The target is an HNH nuclease domain-containing protein from Hyphomicrobiales.

Target sequence: MNAPLSRREAIRARIMVCVEIVDTGYVDASGQPSPCHIWTGPDSGSGRDGGYPRMSLDGQTVAVHIVNWTNEHGFIPGKKQLDHLCRTRRCIRDDHLEMVTHKQNQKRRDQALKTRRQACP

Starting nanobody (VHH), numbered sequentially along the chain: QLQLVESGGGLVQAGGSLRLSCTASGSVYRMGWFRQGPGKEREFVAYIRWSSGKPYYADSVKGRFTISRDNAKNTLYLQMNSLKSEDTAVYYCAALELNDDDQEVVWGKGTRVTVSS

All structures and binding effects here come from computation, not measurement.

Compared with the starting sequence, the binder carrying R30K shows a large predicted loss of affinity. Binder R30 hydrogen-bonds to the backbone of target V17 and T40 and to the T40 side chain, while also resting against V17. The lysine variant cannot be placed reliably on the target. Lysine keeps the charge, so the likely problem is that its single amine cannot reproduce the spread of hydrogen bonds from arginine's guanidinium group.

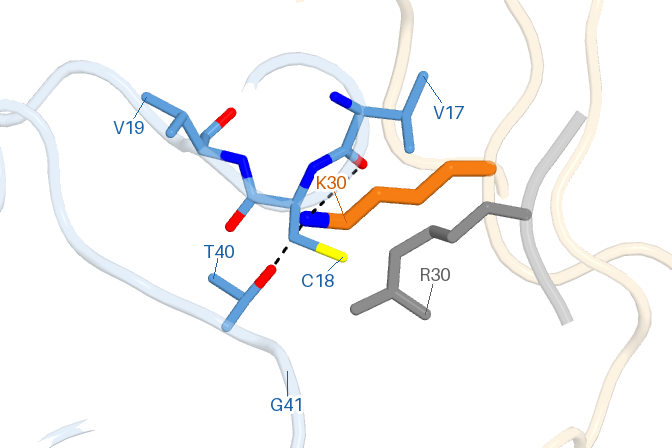
R30K near target V17, V19 and T40, with the old side chain in gray, the new one in orange and target residues in blue. In every panel, a dashed line is a polar contact in that particular model; the text goes by what most predictions agree on, which may be fewer bonds.

With K54L and L96F in place, the target is predicted to be engaged far worse than by the parent sequence. Binder K54 forms a salt bridge with target E20, and binder L96 sits against target V17. No dependable complex emerges for the variant. Leucine cannot keep the salt bridge and phenylalanine may crowd V17, but the two effects cannot be separated.

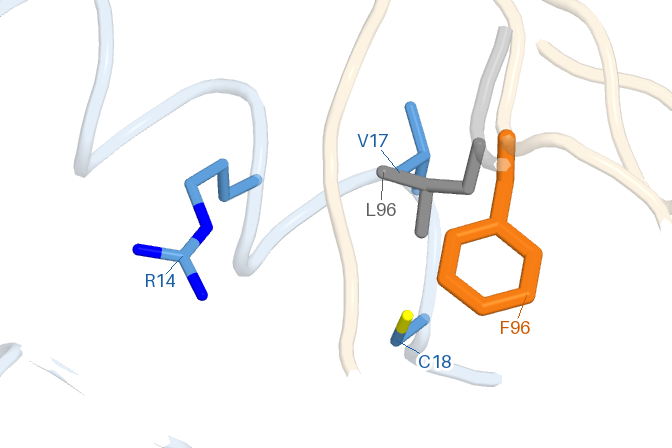
L96F beside target R14, V17 and C18.

Flag on Y56W: a large predicted affinity loss. Binder Y56 lies against target E20, whereas the tryptophan variant has no well-defined binding mode. The larger double ring may fit this spot poorly.

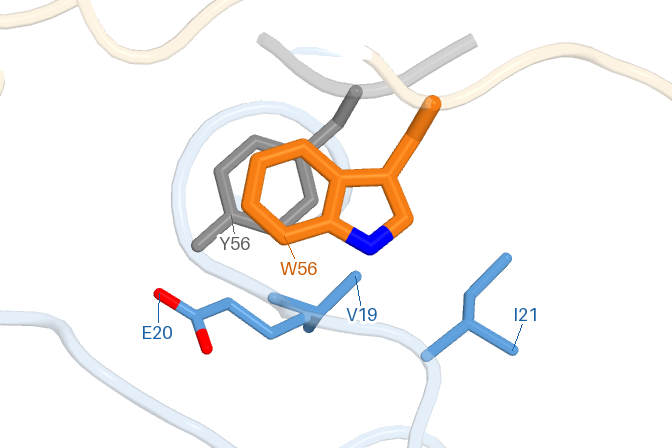
Y56W with target V19, E20 and I21.

Relative to the parent sequence, the R30F variant shows a steep drop in computed affinity. Its placement is too uncertain to read contacts from. A phenyl ring could in principle cover target V17, but it has no donors for the hydrogen bonds to V17 and T40, which plausibly accounts for the drop.

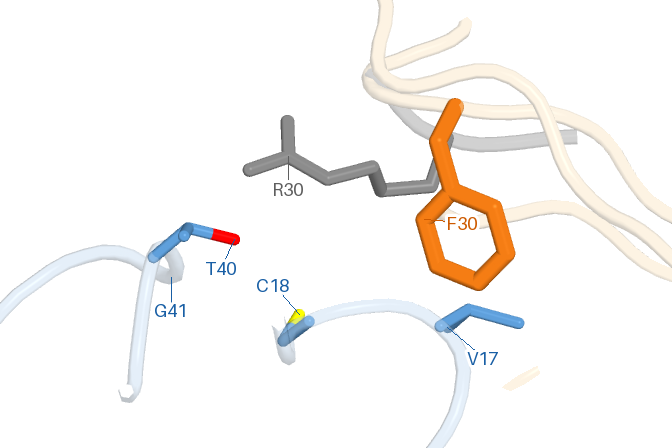
R30F, overlaid on the parent's pose, near target V17, C18 and T40.

With L96D and D102L, modelled binding is far weaker than for the parent sequence. Binder L96 covers target V17, while binder D102 only grazes target R14. The variant yields no trustworthy arrangement. A carboxylate against valine would be costly, although the loss of an acid near R14 could also contribute.

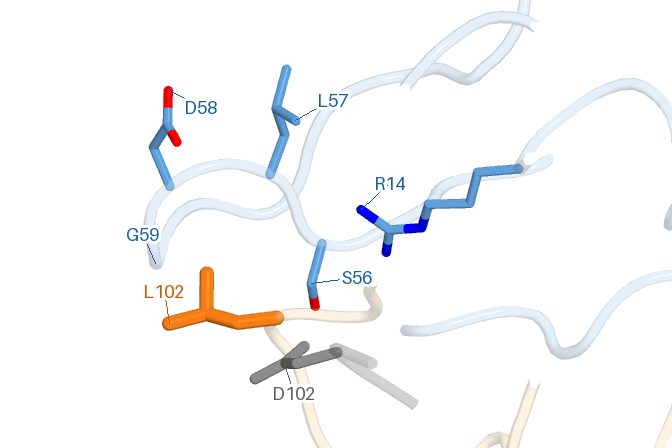
D102L, overlaid on the parent's pose, near target R14, S56 and D58.

Flag on D101L: predicted to leave affinity about unchanged. Binder D101 makes only marginal contact with target S56. L101 lies against target P42 and D43, and its backbone hydrogen-bonds to target R14. These additional contacts bring no evident benefit, and the replacement is not kept.

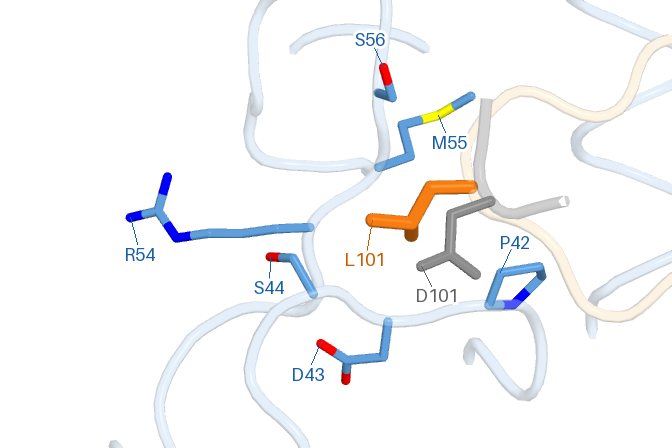
D101L among target P42, D43 and S56.

Against the parent sequence, the binder carrying R30Q shows a large loss of predicted affinity. The hydrogen-bonded fit to target V17 and T40 gives way to an unresolved complex. Glutamine can donate hydrogen bonds, but it is shorter than arginine and neutral, so polarity alone appears insufficient.

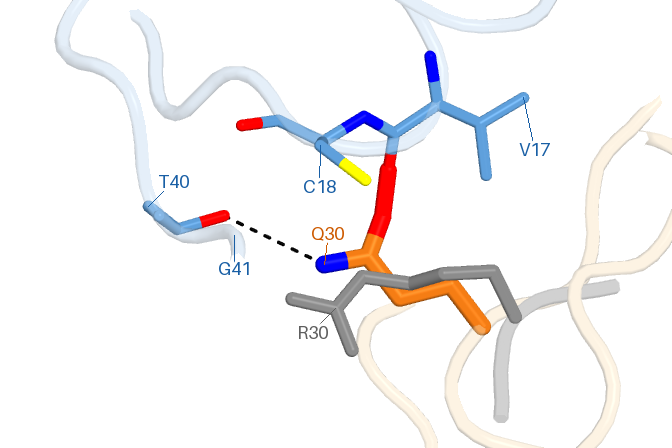
R30Q next to target V17, C18 and T40.

With Y29R and G53S in place, the target is expected to be bound less well than by the parent sequence. Binder R29 still touches target P42 but lacks the tyrosine's hydrogen bond to the target T40 backbone. Binder position 53 has no lasting contact either way. Elsewhere, binder Y56 gains a hydrogen bond to target E20, but some packing on target A13, M16 and V17 disappears. That looser fit may explain the result, though neither replacement is tested alone.

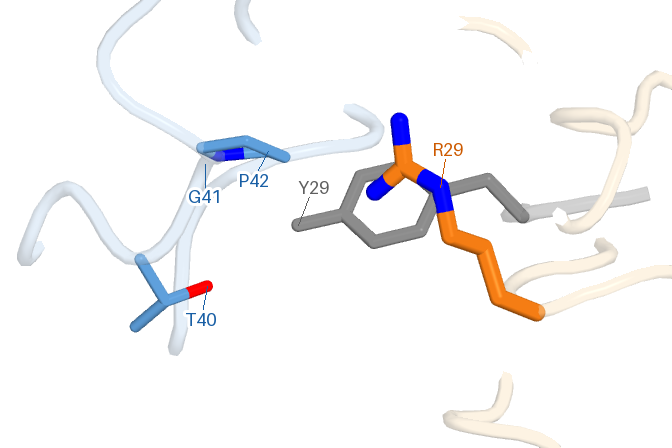
Y29R alongside target T40, G41 and P42.

Flag on Y56H: a predicted affinity gain. Both tyrosine and histidine rest against target E20, so the contacts do not explain the difference. A smaller polar ring may suit the space beside this acid, which would also fit the tryptophan result. This variant becomes the parent sequence.

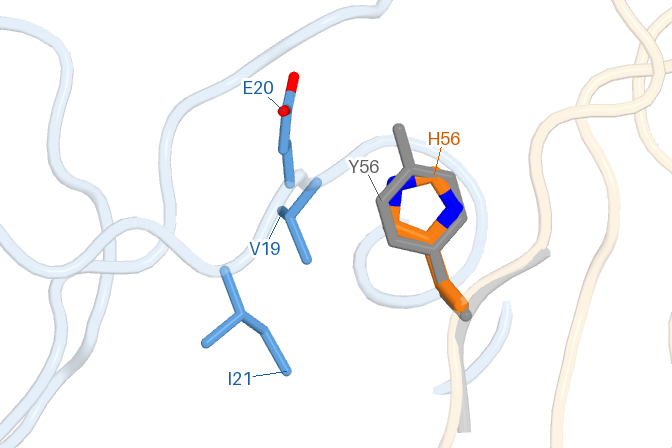
Y56H with target V19, E20 and I21.

Compared with the new parent sequence, the binder carrying Y29K and H56Y shows lower predicted affinity. Binder K29 gives up the tyrosine's contact with target P42, while Y56 touches target I21 as well as E20. Binder E41 gains a salt bridge to target R8, but binder Q103 loses its backbone hydrogen bond to target R14. Undoing Y56H probably contributes, and the share due to Y29K is unknown.

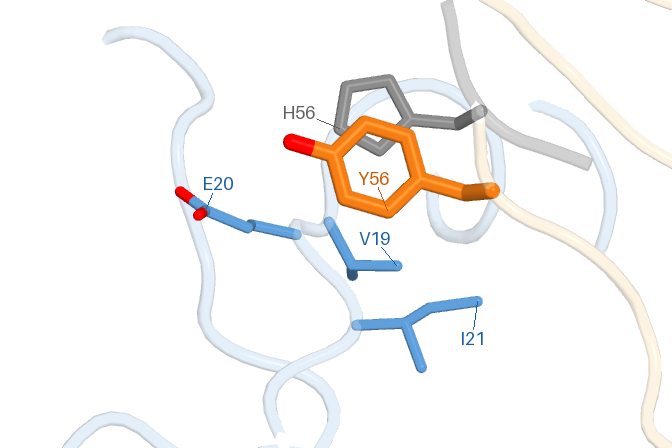
H56Y beside target V19, E20 and I21.

With N99D and D101R in place, the target is predicted to be engaged better than by the parent sequence. Binder position 99 has no persistent target contact before or after, and R101 lacks even the faint contact of D101 with target S56. Direct contacts therefore offer no explanation, though an effect on loop conformation is conceivable. Both replacements are carried forward.

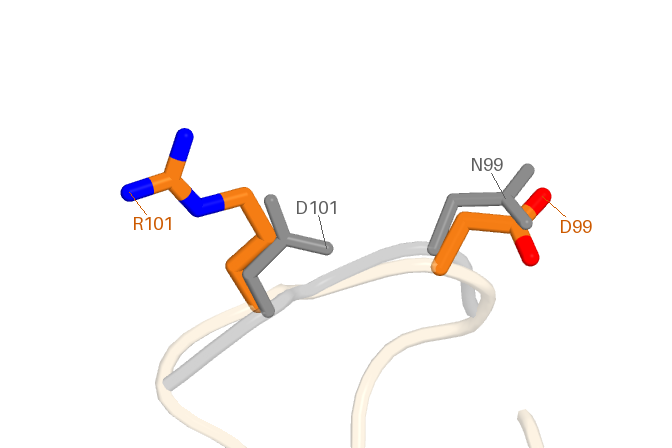
N99D and D101R, with no target residue near enough to be drawn.

Flag on Y29K with Y47T: a gain in computed affinity. Binder K29 again lets go of target P42. Binder T47 keeps contact with target V17 but loses the tyrosine's hydrogen bond to the target V19 backbone. Binder R30 takes over that bond, leaving target T40 and forming a salt bridge with target E20, while binder F34 picks up target M16. A reasonable inference is that the smaller residue at 47 makes room for the arginine to move, although no variant isolates it. Both replacements join the parent sequence.

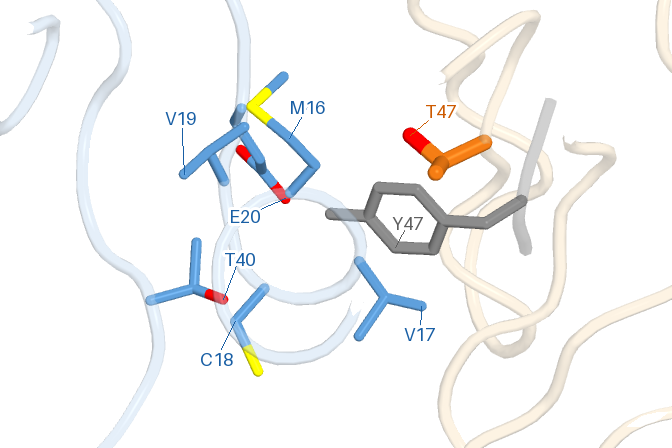
Y47T near target M16, V17, V19 and E20.

Relative to this parent sequence, the variant with H56Y and Q103F loses predicted affinity. By now binder H56 hydrogen-bonds to the target I21 backbone, and tyrosine trades that for a bond to E20. Binder Q103 nestles against target R14, C18 and W39 and bonds to R14 through its backbone, whereas F103 merely brushes R14. Binder R30 also shifts its bonds from target V17, V19 and E20 to T40. Either replacement could be responsible.

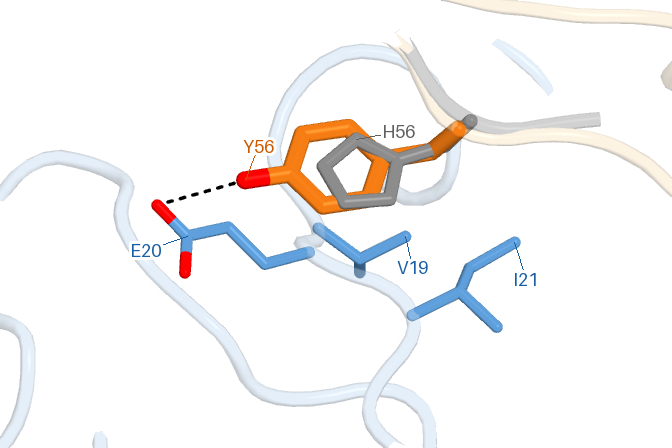
H56Y with target V19, E20 and I21.

With R30Y alone, modelled binding is weaker than for the parent sequence. Binder Y30 lies against target V17 and C18 and hydrogen-bonds to T40, but the arginine's bonds to the V17 and V19 backbone and its salt bridge to E20 are gone. Binder Q103 also moves from target C18 and W39 toward P42. The new contacts apparently do not repay those losses.

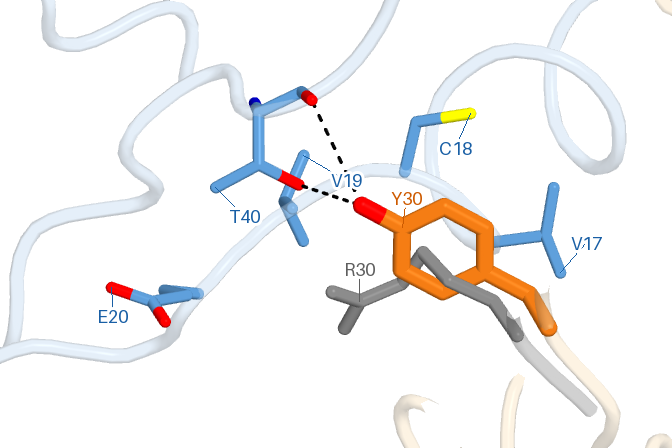
R30Y among target V17, C18, E20 and T40.

Flag on H56Y with Q103N: a predicted affinity loss. Binder Y56 again bonds to target E20 instead of the I21 backbone. The shorter N103 touches target C18 and P42 but gives up R14 and W39, and binder K54 loses its salt bridge to target E20. Glutamine's extra reach may matter, but H56Y confounds that reading.

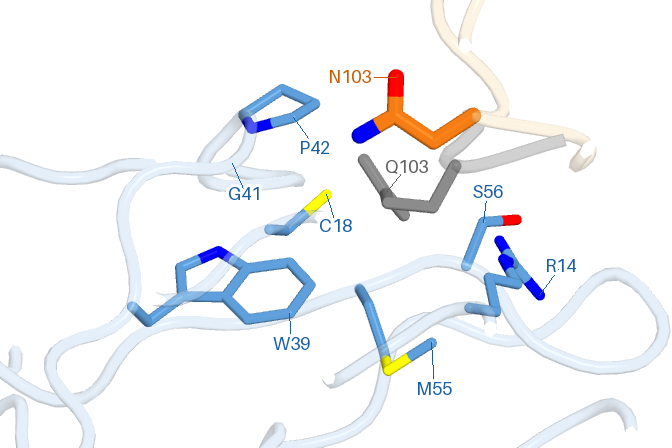
Q103N near target R14, C18, W39 and P42.

In comparison to the parent sequence, the binder carrying R30K and Q103N shows reduced computed affinity. Binder K30 keeps the hydrogen bonds to the target V17 and V19 backbone but not the salt bridge to E20. Binder N103 retains only target C18. Both conservative replacements shed contacts, so both may contribute.

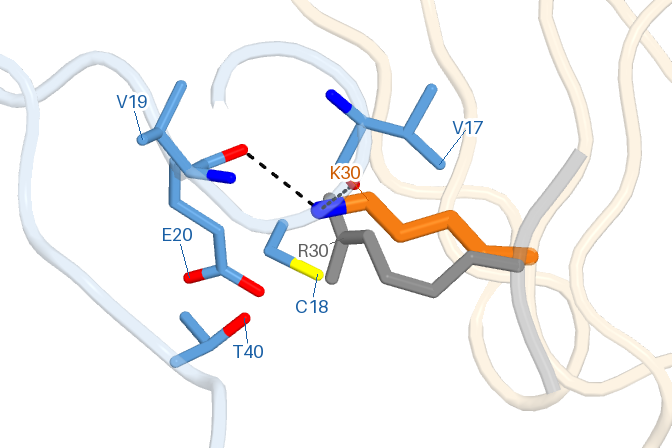
R30K beside target V17, V19 and E20.

With R30Y and H56Y together, the target is predicted to be held far more weakly than by the parent sequence. Binder R30 and H56 supply hydrogen bonds to the backbone of target V17, V19 and I21, and without them no convincing complex forms. The loss is greater than with R30Y alone, suggesting that H56 helps hold the interface when the arginine is absent.

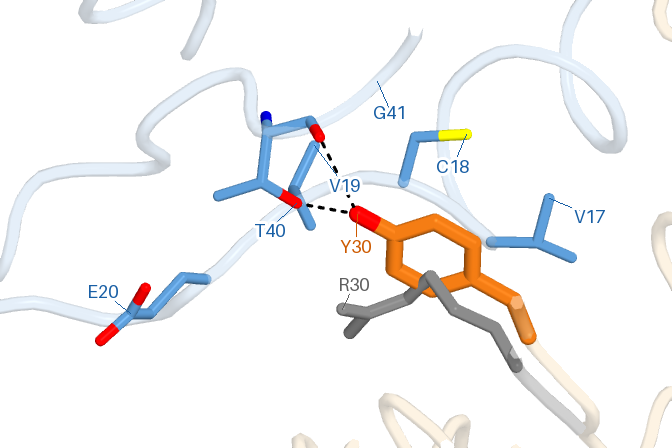
R30Y with target V17, V19, E20 and T40.

Flag on R30G with R101L: a large predicted affinity loss. Binder G30 scarcely reaches target V17 and makes none of the arginine's polar contacts, and binder R49 loses its own salt bridge to target E20. Where binder R101 only skimmed target P42, L101 rests against P42 and R54 and makes backbone hydrogen bonds to R14 and S56. Given the other results at position 30, removing that arginine is the likelier cause, though R101L is not tested separately.

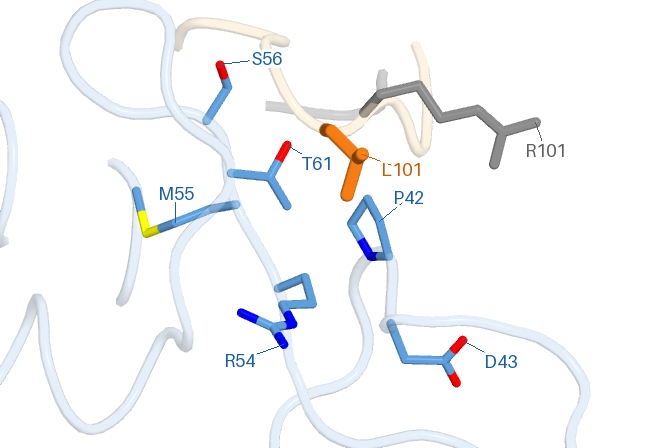
R101L, with the parent overlaid on the variant's pose, near target P42, R54 and S56.

The best design overall carries Y29K, Y47T, Y56H, N99D and D101R, and is predicted to bind far better than the starting nanobody, with a confidently modelled interface.

Final sequence: QLQLVESGGGLVQAGGSLRLSCTASGSVKRMGWFRQGPGKEREFVATIRWSSGKPHYADSVKGRFTISRDNAKNTLYLQMNSLKSEDTAVYYCAALELDDRDQEVVWGKGTRVTVSS

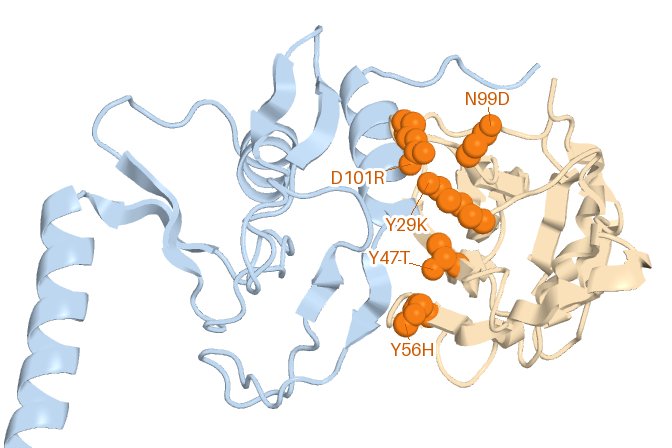
The whole final complex, with the target in pale blue, the binder in pale orange and side chains that differ from the start as orange spheres.

For this target, the predictions favor a binder that hydrogen-bonds to the backbone from target V17 to I21 and surrounds target E20 with positive charge. Arginine at binder position 30 does both, with binder R49 and K54 adding salt bridges. Histidine is preferred at binder position 56, where it reaches the target I21 backbone. A small T47, tested only together with K29, appears to give R30 room. D99 and R101 are favored as a pair, for reasons the contacts do not reveal.

The rest of the modelled interface relies largely on nonpolar and aromatic side chains: binder F34, F44, L96 and W107 cover target L5, A13, M16, V17 and I21. Binder Q103 fits against target R14, C18 and W39, and the acidic binder E41 pairs with target R8 and R12. None of these binder positions is varied alone, so their individual importance is less certain.

The predictions argue against replacing binder R30, even with lysine, and against larger rings at 56. More tentatively, they disfavor removing the charge at 54, putting an acid or a bulky ring at 96, and exchanging the glutamine at 103. Extra contacts from a leucine at 101 bring no predicted gain and do not make up for the loss of R30.